Shaping a minibinder against a DUF982 protein

The surface covered by the binder is a helical face and an adjoining loop on a DUF982 domain-containing protein from Paracoccus litorisediminis. The helices offer small hydrophobic side chains bordered by polar and charged ones, while the loop presents cysteine, methionine, leucine and proline. All structures and binding effects described here are computed, not measured.

Target sequence: MIEISWGKPLTLVVTESGDTQKISTIEQAKYWLRKRWPVVDDARQRALAAVESAMECMLPVQVARKAFENAAQSAGFRTADLA

Starting binder, 80 residues: SRMRTNLQVGIDIIDEMERSGASDEELIDAVEAFAEQLFSRLQRLRASGGHEEGADEEEMEEIEAMLPSLFARIARLRSQ

Co-folded model of the target and the binder:
Amino acid sequence: MIEISWGKPLTLVVTESGDTQKISTIEQAKYWLRKRWPVVDDARQRALAAVESAMECMLPVQVARKAFENAAQSAGFRTADLA
Amino acid sequence: SRMRTNLQVGIDIIDEMERSGASDEELIDAVEAFAEQLFSRLQRLRASGGHEEGADEEEMEEIEAMLPSLFARIARLRSQ
């Protein structure tokens, strides 16, 4: 399976108990946005469109990654602090 | 159209980066990368001779319409 890496992985805290999921590729992000997302809001829609655009080489992966980060924050996920 | 929606998503994300305080350097880098990818796709579509019926033509028109606004944004950010 060939997937498009988007640079440094994002680590999402996906449960109240603190379980984490590492998101390293555009394809993983699309899967989460489509299948494992807890809300339906504008940020999710933008992230889906951004990820699909990046898969079509229409949008830089870094911009799609930012859209995913924004959607995760809007949905209430915590990302790992990467300070 | 699907293309117009994808282009607008890119603009919206860059706007959010700006509102959240991204540095001018980060913004310029993102907009330049976006414009370069769109320009490369436009060149590939032109080289292929528009083999798709109206889809390729509409896509080319959408990209051509967007590129000037991206270049204007880069110029504005560099002048700040």
């Amino acid at each position: 399976m060939i997937e498009i890496s988007w640079g440094k992985p994002l680590t999402l805290v996906v449960t109240e108990s603190g379980d984490t999921q590492k998101i390293s590729t555009i394809e993983q992000a699309k899967y989460w946005l489509r299948k494992r997302w807890p809300v339906v809001d504008d940020a999710r829609q933008r992230a889906l469109a951004a990820v699909e655009s990046a898969m079509e080489c229409m949008l830089p992966v870094q911009v799609a990654r930012k859209a995913f980060e924004n959607a995760a924050q809007s949905a209430g996920f915590r990302t790992a602090d990467l300070a | 159209s699907r293309m117009r929606t994808n282009l607008q998503v890119g603009i919206d994300i860059i706007d959010e980066m700006e509102r959240s305080g991204a540095s001018d350097e980060e913004l310029i880098d993102a907009v330049e990368a976006f414009a370069e990818q769109l320009f490369s796709r436009l060149q590939r579509l032109r080289a292929s001779g528009g083999h798709e019926e109206g889809a390729d033509e509409e896509e080319m028109e959408e990209i051509e319409a967007m590129l000037p606004s991206l270049f204007a944004r880069i110029a504005r950010l560099r002048s700040q």

The binder's first helix lies along the helical face, and its second meets the loop, which runs from target Cys57 to Pro60. Each round edits the reference, meaning the best design so far, and is judged against it.

True or false: with tyrosine in place of binder Phe34, the target is bound less tightly? True, binding is predicted to weaken. From the second helix, Phe34 rests against target Leu59 and Pro60, whereas the tyrosine variant cannot be placed reliably on the target. The added hydroxyl may be hard to accommodate in this hydrophobic spot.

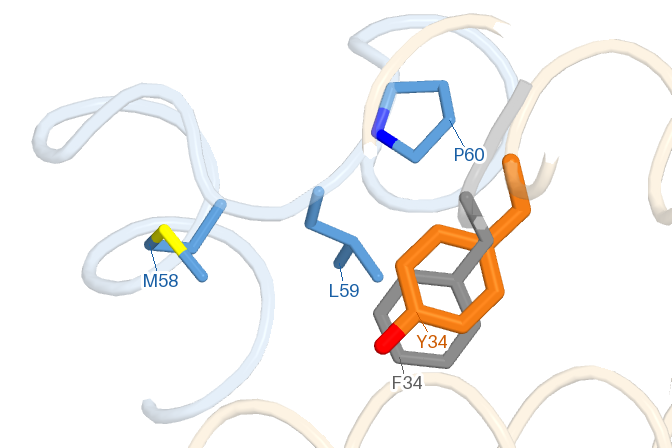
Tyrosine (orange, the new side chain) replaces binder Phe34 (gray, the old one) beside target Met58, Leu59 and Pro60 (blue). Here and below, any dashes link polar atoms that lie close in one sampled model; the text counts only contacts that most of the models share.

Would you expect valine in place of Leu7, with phenylalanine in place of Met17, to destabilise the complex? No, predicted stability stays about the same. Both edits are in the first helix, where position 7 makes no lasting target contact with either side chain. Met17 lies against target Lys66, and phenylalanine reaches Val63 as well. The binder shifts, gaining some contacts but losing others, including the hydrogen bond from its Asn6 to target Ser53. Neither edit is kept.

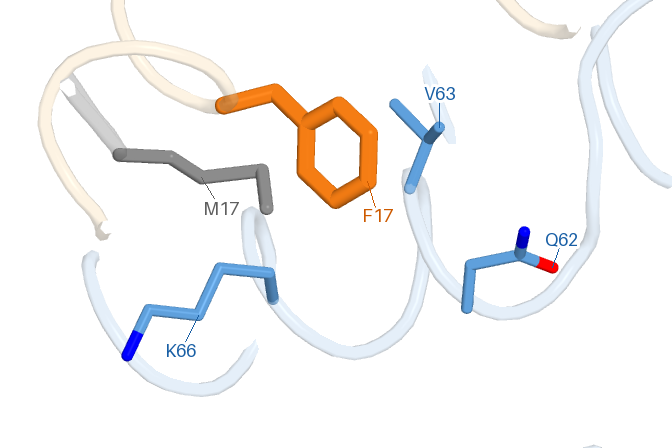
Phenylalanine replaces binder Met17, shown with target Gln62, Val63 and Lys66.

True or false: phenylalanine in place of Met17, on its own, changes binding very little? False; predicted binding deteriorates. Where methionine meets target Lys66, the rigid ring may be an awkward fit, and no dependable binding arrangement emerges. Valine at binder position 7 apparently offset this in the previous round, though the contacts do not show how.

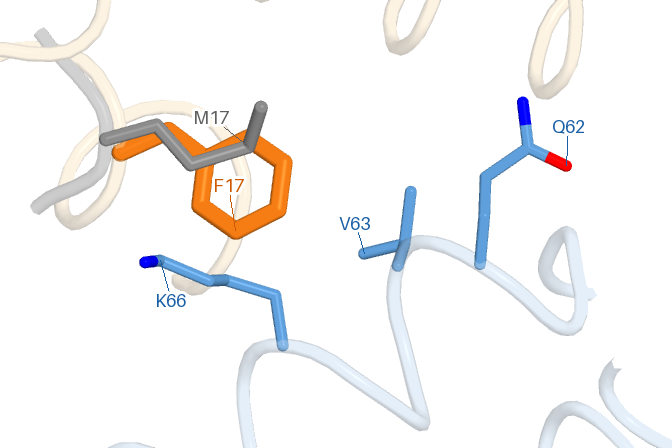
Phenylalanine alone replaces binder Met17, with target Gln62, Val63 and Lys66 drawn.

How does valine in place of binder Ile63 affect the design? It probably matches the reference. Neither side chain at this third-helix position consistently touches the target, so trimming it plausibly matters little. The starting design remains the reference.

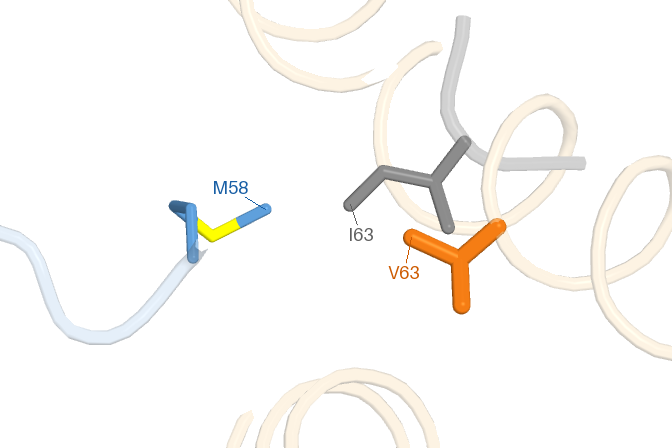
Valine replaces binder Ile63, shown with target Met58.

Does the variant with threonine in place of Arg41 retain less affinity? No, it is predicted to hold far more. Both side chains contact target Met58 from the second helix, but with threonine, binder Asn6 gains a hydrogen bond to target Glu56 and binder Gln37 settles against Cys57. Removing a long, charged side chain may let the binder sit more snugly on the hydrophobic loop. This variant becomes the reference.

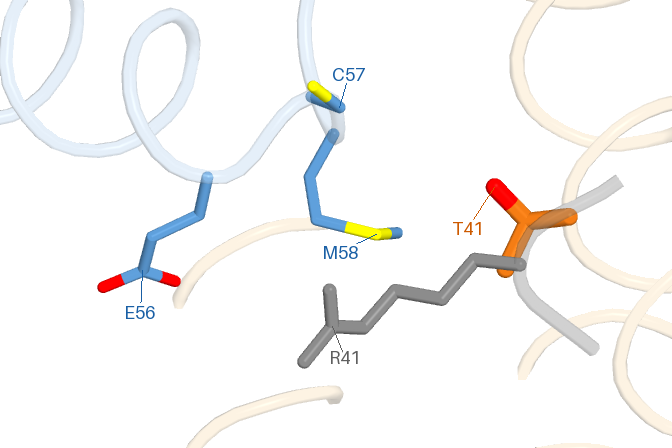
Threonine replaces binder Arg41, shown with target Glu56, Cys57 and Met58.

Gain, loss or no change from threonine in place of Val9? A predicted loss. Both side chains sit against target Ala49 and Ala50 from the first helix. They are similar in shape, so the likely cost is bringing a hydroxyl up to alanine methyl groups that cannot hydrogen-bond with it.

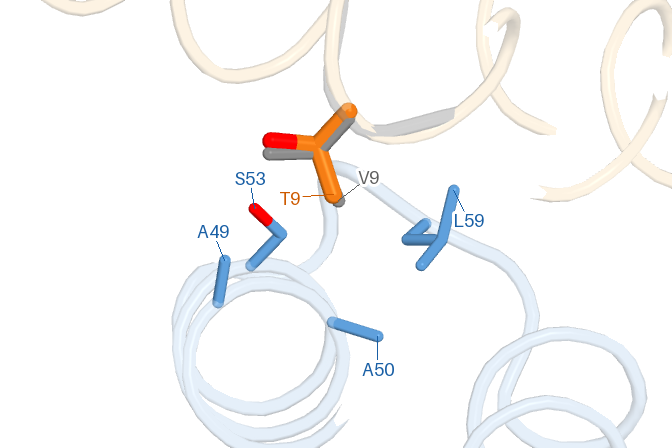
Threonine replaces binder Val9, shown with target Ala49, Ala50, Ser53 and Leu59.

True or false: glutamate in place of Asp29, with valine in place of Gln37, loosens binding? False; modelled binding is tighter. Both lie in the second helix, and position 29 has no stable target contact before or after. Gln37 stretches along the loop and hydrogen-bonds to the backbone of target Cys57; valine gives up that bond and touches just Met58 and Pro60. A compact hydrophobic group may suit those neighbours, but the edits are not tested separately, so neither can claim the gain. Both carry forward.

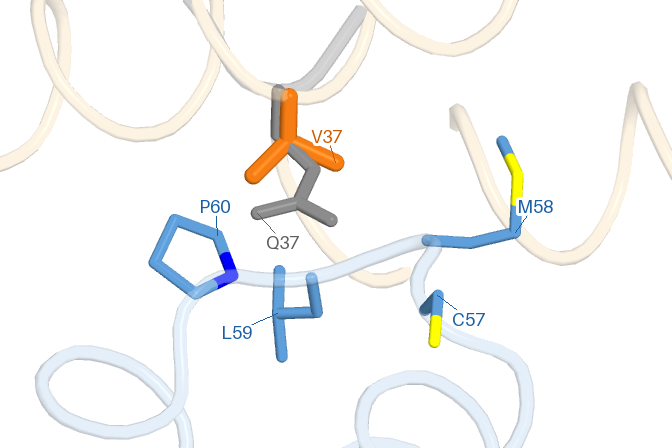
Valine replaces binder Gln37, shown with target Cys57, Met58, Leu59 and Pro60.

Would you expect aspartate in place of Glu16 to destabilise the complex? Yes, the model suggests it does. From the first helix, Glu16 forms a salt bridge with target Arg46 and also touches Asn70. Aspartate keeps the bridge but loses Asn70, so reach seems to matter alongside charge. Binder Arg19 no longer sits near the like-charged Arg46, but any relief is evidently insufficient.

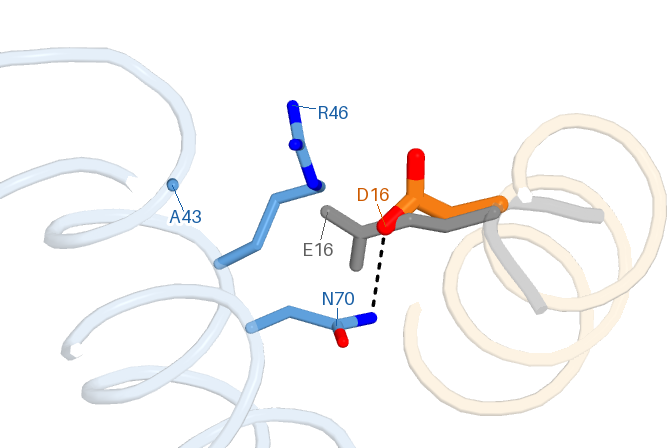
Aspartate replaces binder Glu16, shown with target Ala43, Arg46 and Asn70.

True or false: leucine in place of Asp12, with aspartate in place of Ile13, changes binding very little? False; computed binding deteriorates sharply, and the variant has no reliable placement. In the reference's first helix, Asp12 only grazes target Arg46, while Ile13 nestles among Arg46, Ala50, Val63 and Ala67. Burying a charge in that largely hydrophobic patch is the likelier problem, though the edits cannot be separated.

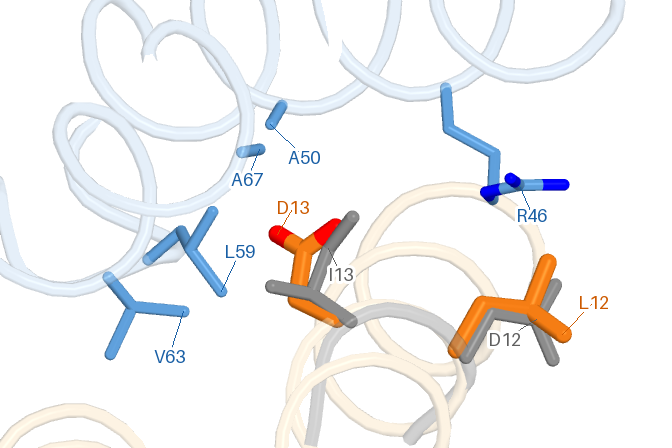
Leucine and aspartate replace binder Asp12 and Ile13, with the variant overlaid on the earlier design's pose beside target Arg46, Ala50, Leu59, Val63 and Ala67.

How does the binder fare with asparagine in place of Glu16 and proline in place of Ser20? It probably falls far short of the reference. Asparagine trades the salt bridge to target Arg46 for a hydrogen bond and loses Asn70. Proline loses serine's faint contact with Asn70 and could distort the first helix. Binder Ile13 also parts from Arg46. Either edit, or both, could be responsible.

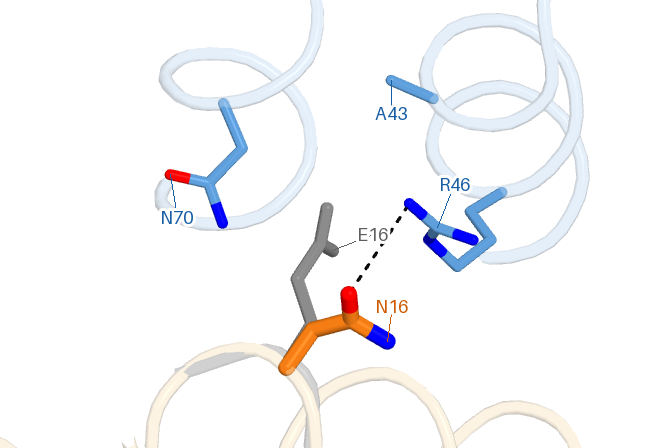
Asparagine replaces binder Glu16, shown with target Ala43, Arg46 and Asn70.

Does the variant with phenylalanine in place of Ala33 retain less affinity? Yes, far less, according to the prediction. Ala33 sits against target Pro60 from the second helix, and with phenylalanine no convincing complex is found. There is probably too little room for a ring.

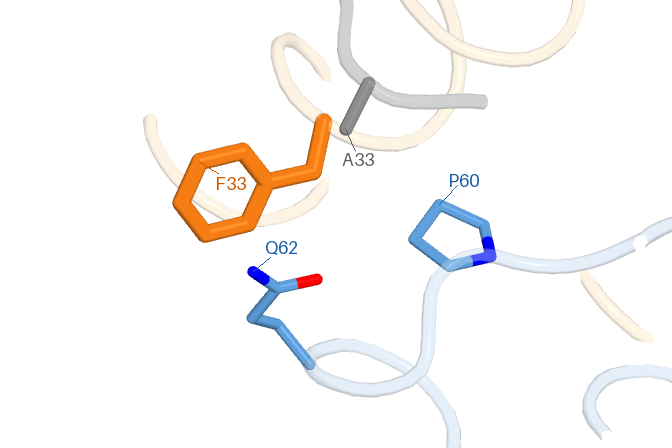
Phenylalanine replaces binder Ala33, shown with target Pro60 and Gln62.

Gain, loss or no change from lysine in place of Glu16? A large predicted loss. The salt bridge gives way to a positive charge beside target Arg46, and binder Ile13 loses its contact with that arginine. Repulsion is the natural explanation, and it fits the milder penalty for aspartate, which preserves the negative charge.

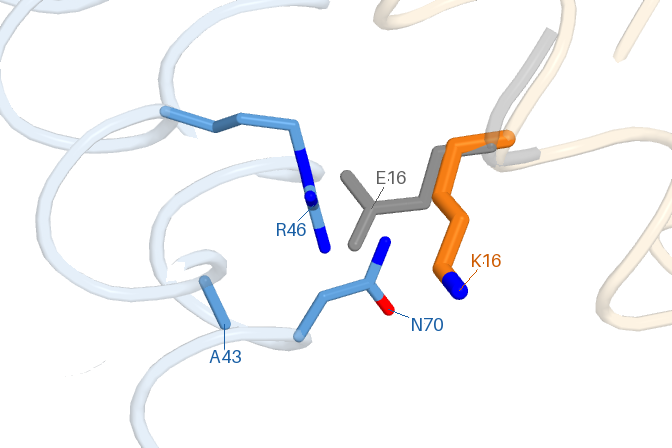
Lysine replaces binder Glu16, shown with target Ala43, Arg46 and Asn70.

True or false: histidine in place of Met17 makes binding less tight? True, it is expected to be much weaker. Both residues lie against target Lys66, so the contacts alone do not explain the drop. Given the result for phenylalanine alone, a flexible, nonpolar chain may follow the lysine's hydrocarbon stem better than a ring does.

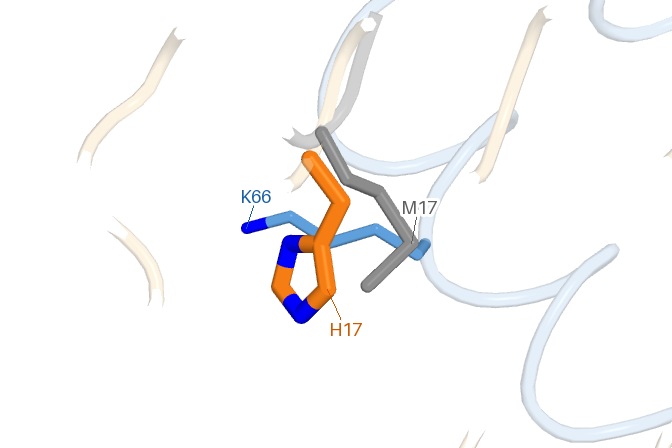
Histidine replaces binder Met17, shown with target Lys66.

Would you expect leucine in place of Phe34 to destabilise the complex? Yes, predicted stability falls steeply. Leucine keeps target Pro60 but loses Leu59. Further away, binder Asn6 loses its hydrogen bond to Glu56, and binder Glu16 leaves Asn70. Since tyrosine also fares worse, this site seems to need both the breadth of a ring and a nonpolar tip.

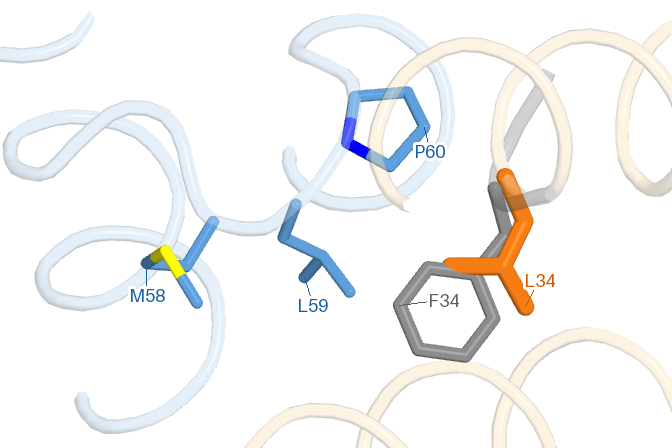
Leucine replaces binder Phe34, shown with target Met58, Leu59 and Pro60.

True or false: glycine in place of Glu16, with threonine in place of Ala33, changes binding very little? False; predicted binding is far worse, with no trustworthy placement on the target. Glycine removes the side chain that meets target Arg46 and Asn70 and may loosen the helix, while branched threonine could crowd target Pro60. Their shares of the loss are unknown.

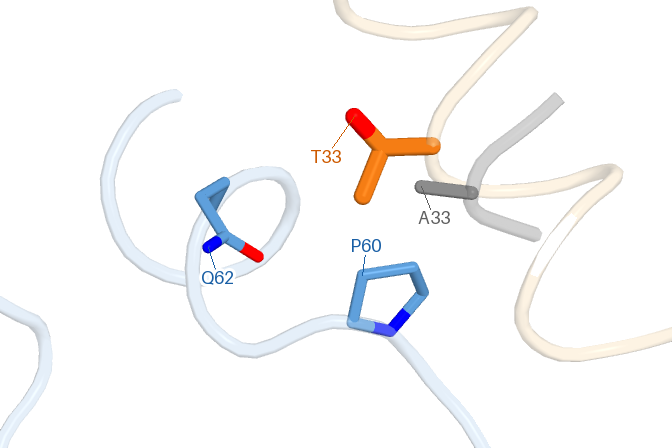
Threonine replaces binder Ala33, shown with target Pro60 and Gln62.

How does valine in place of Ile13 affect the design? It probably outperforms the reference. Valine lets go of target Ala50 but keeps Arg46, Val63 and Ala67, and binder Glu16 now lies against Arg46 as well as forming its salt bridge. The smaller hydrophobic side chain may let the first helix settle closer. The edit is kept.

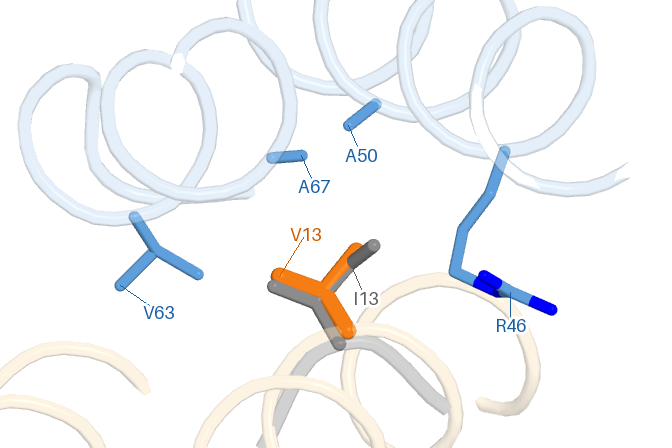
Valine replaces binder Ile13, shown with target Arg46, Ala50, Val63 and Ala67.

That variant is the best design overall, with a confidently modelled interface and far better predicted binding than the start. It carries Val13, Glu29, Val37 and Thr41.

Final binder: SRMRTNLQVGIDVIDEMERSGASDEELIEAVEAFAEVLFSTLQRLRASGGHEEGADEEEMEEIEAMLPSLFARIARLRSQ

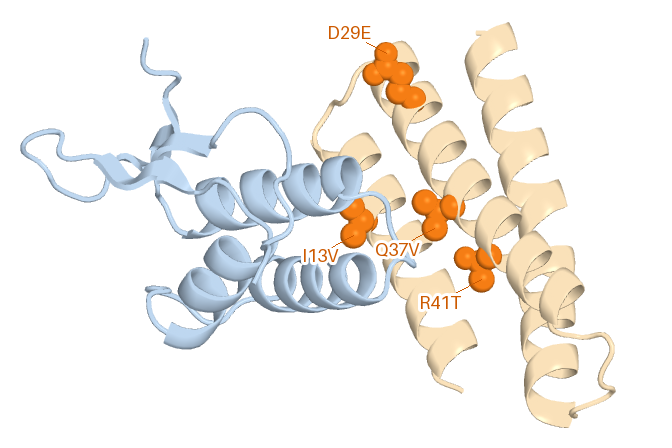
The whole final complex, with the target pale blue, the binder pale orange and the side chains that differ from the start as orange spheres.

On the target's helical face, the predictions favor small hydrophobic side chains: binder Val9 against Ala49 and Ala50, and binder Val13 against Val63 and Ala67. Beside them, they favor glutamate at binder position 16 for target Arg46 and Asn70, and methionine at 17 for Lys66. The final model also has salt bridges from binder Arg2 to target Glu56 and from binder Glu26 to Lys66, plus hydrogen bonds from binder Asn6 to Ser53 and Glu56, though these binder positions are never edited.

At the target's loop, the predictions favor alanine at binder position 33, phenylalanine at 34 and threonine over arginine at 41, although Thr41 is not itself among the final contacts. Valine at 37 is supported only together with Glu29. They argue against a hydroxyl at 9, a shortened or positive side chain at 16, a ring introduced alone at 17, bulk at 33, tyrosine or leucine at 34 and, less certainly, a charge at 13.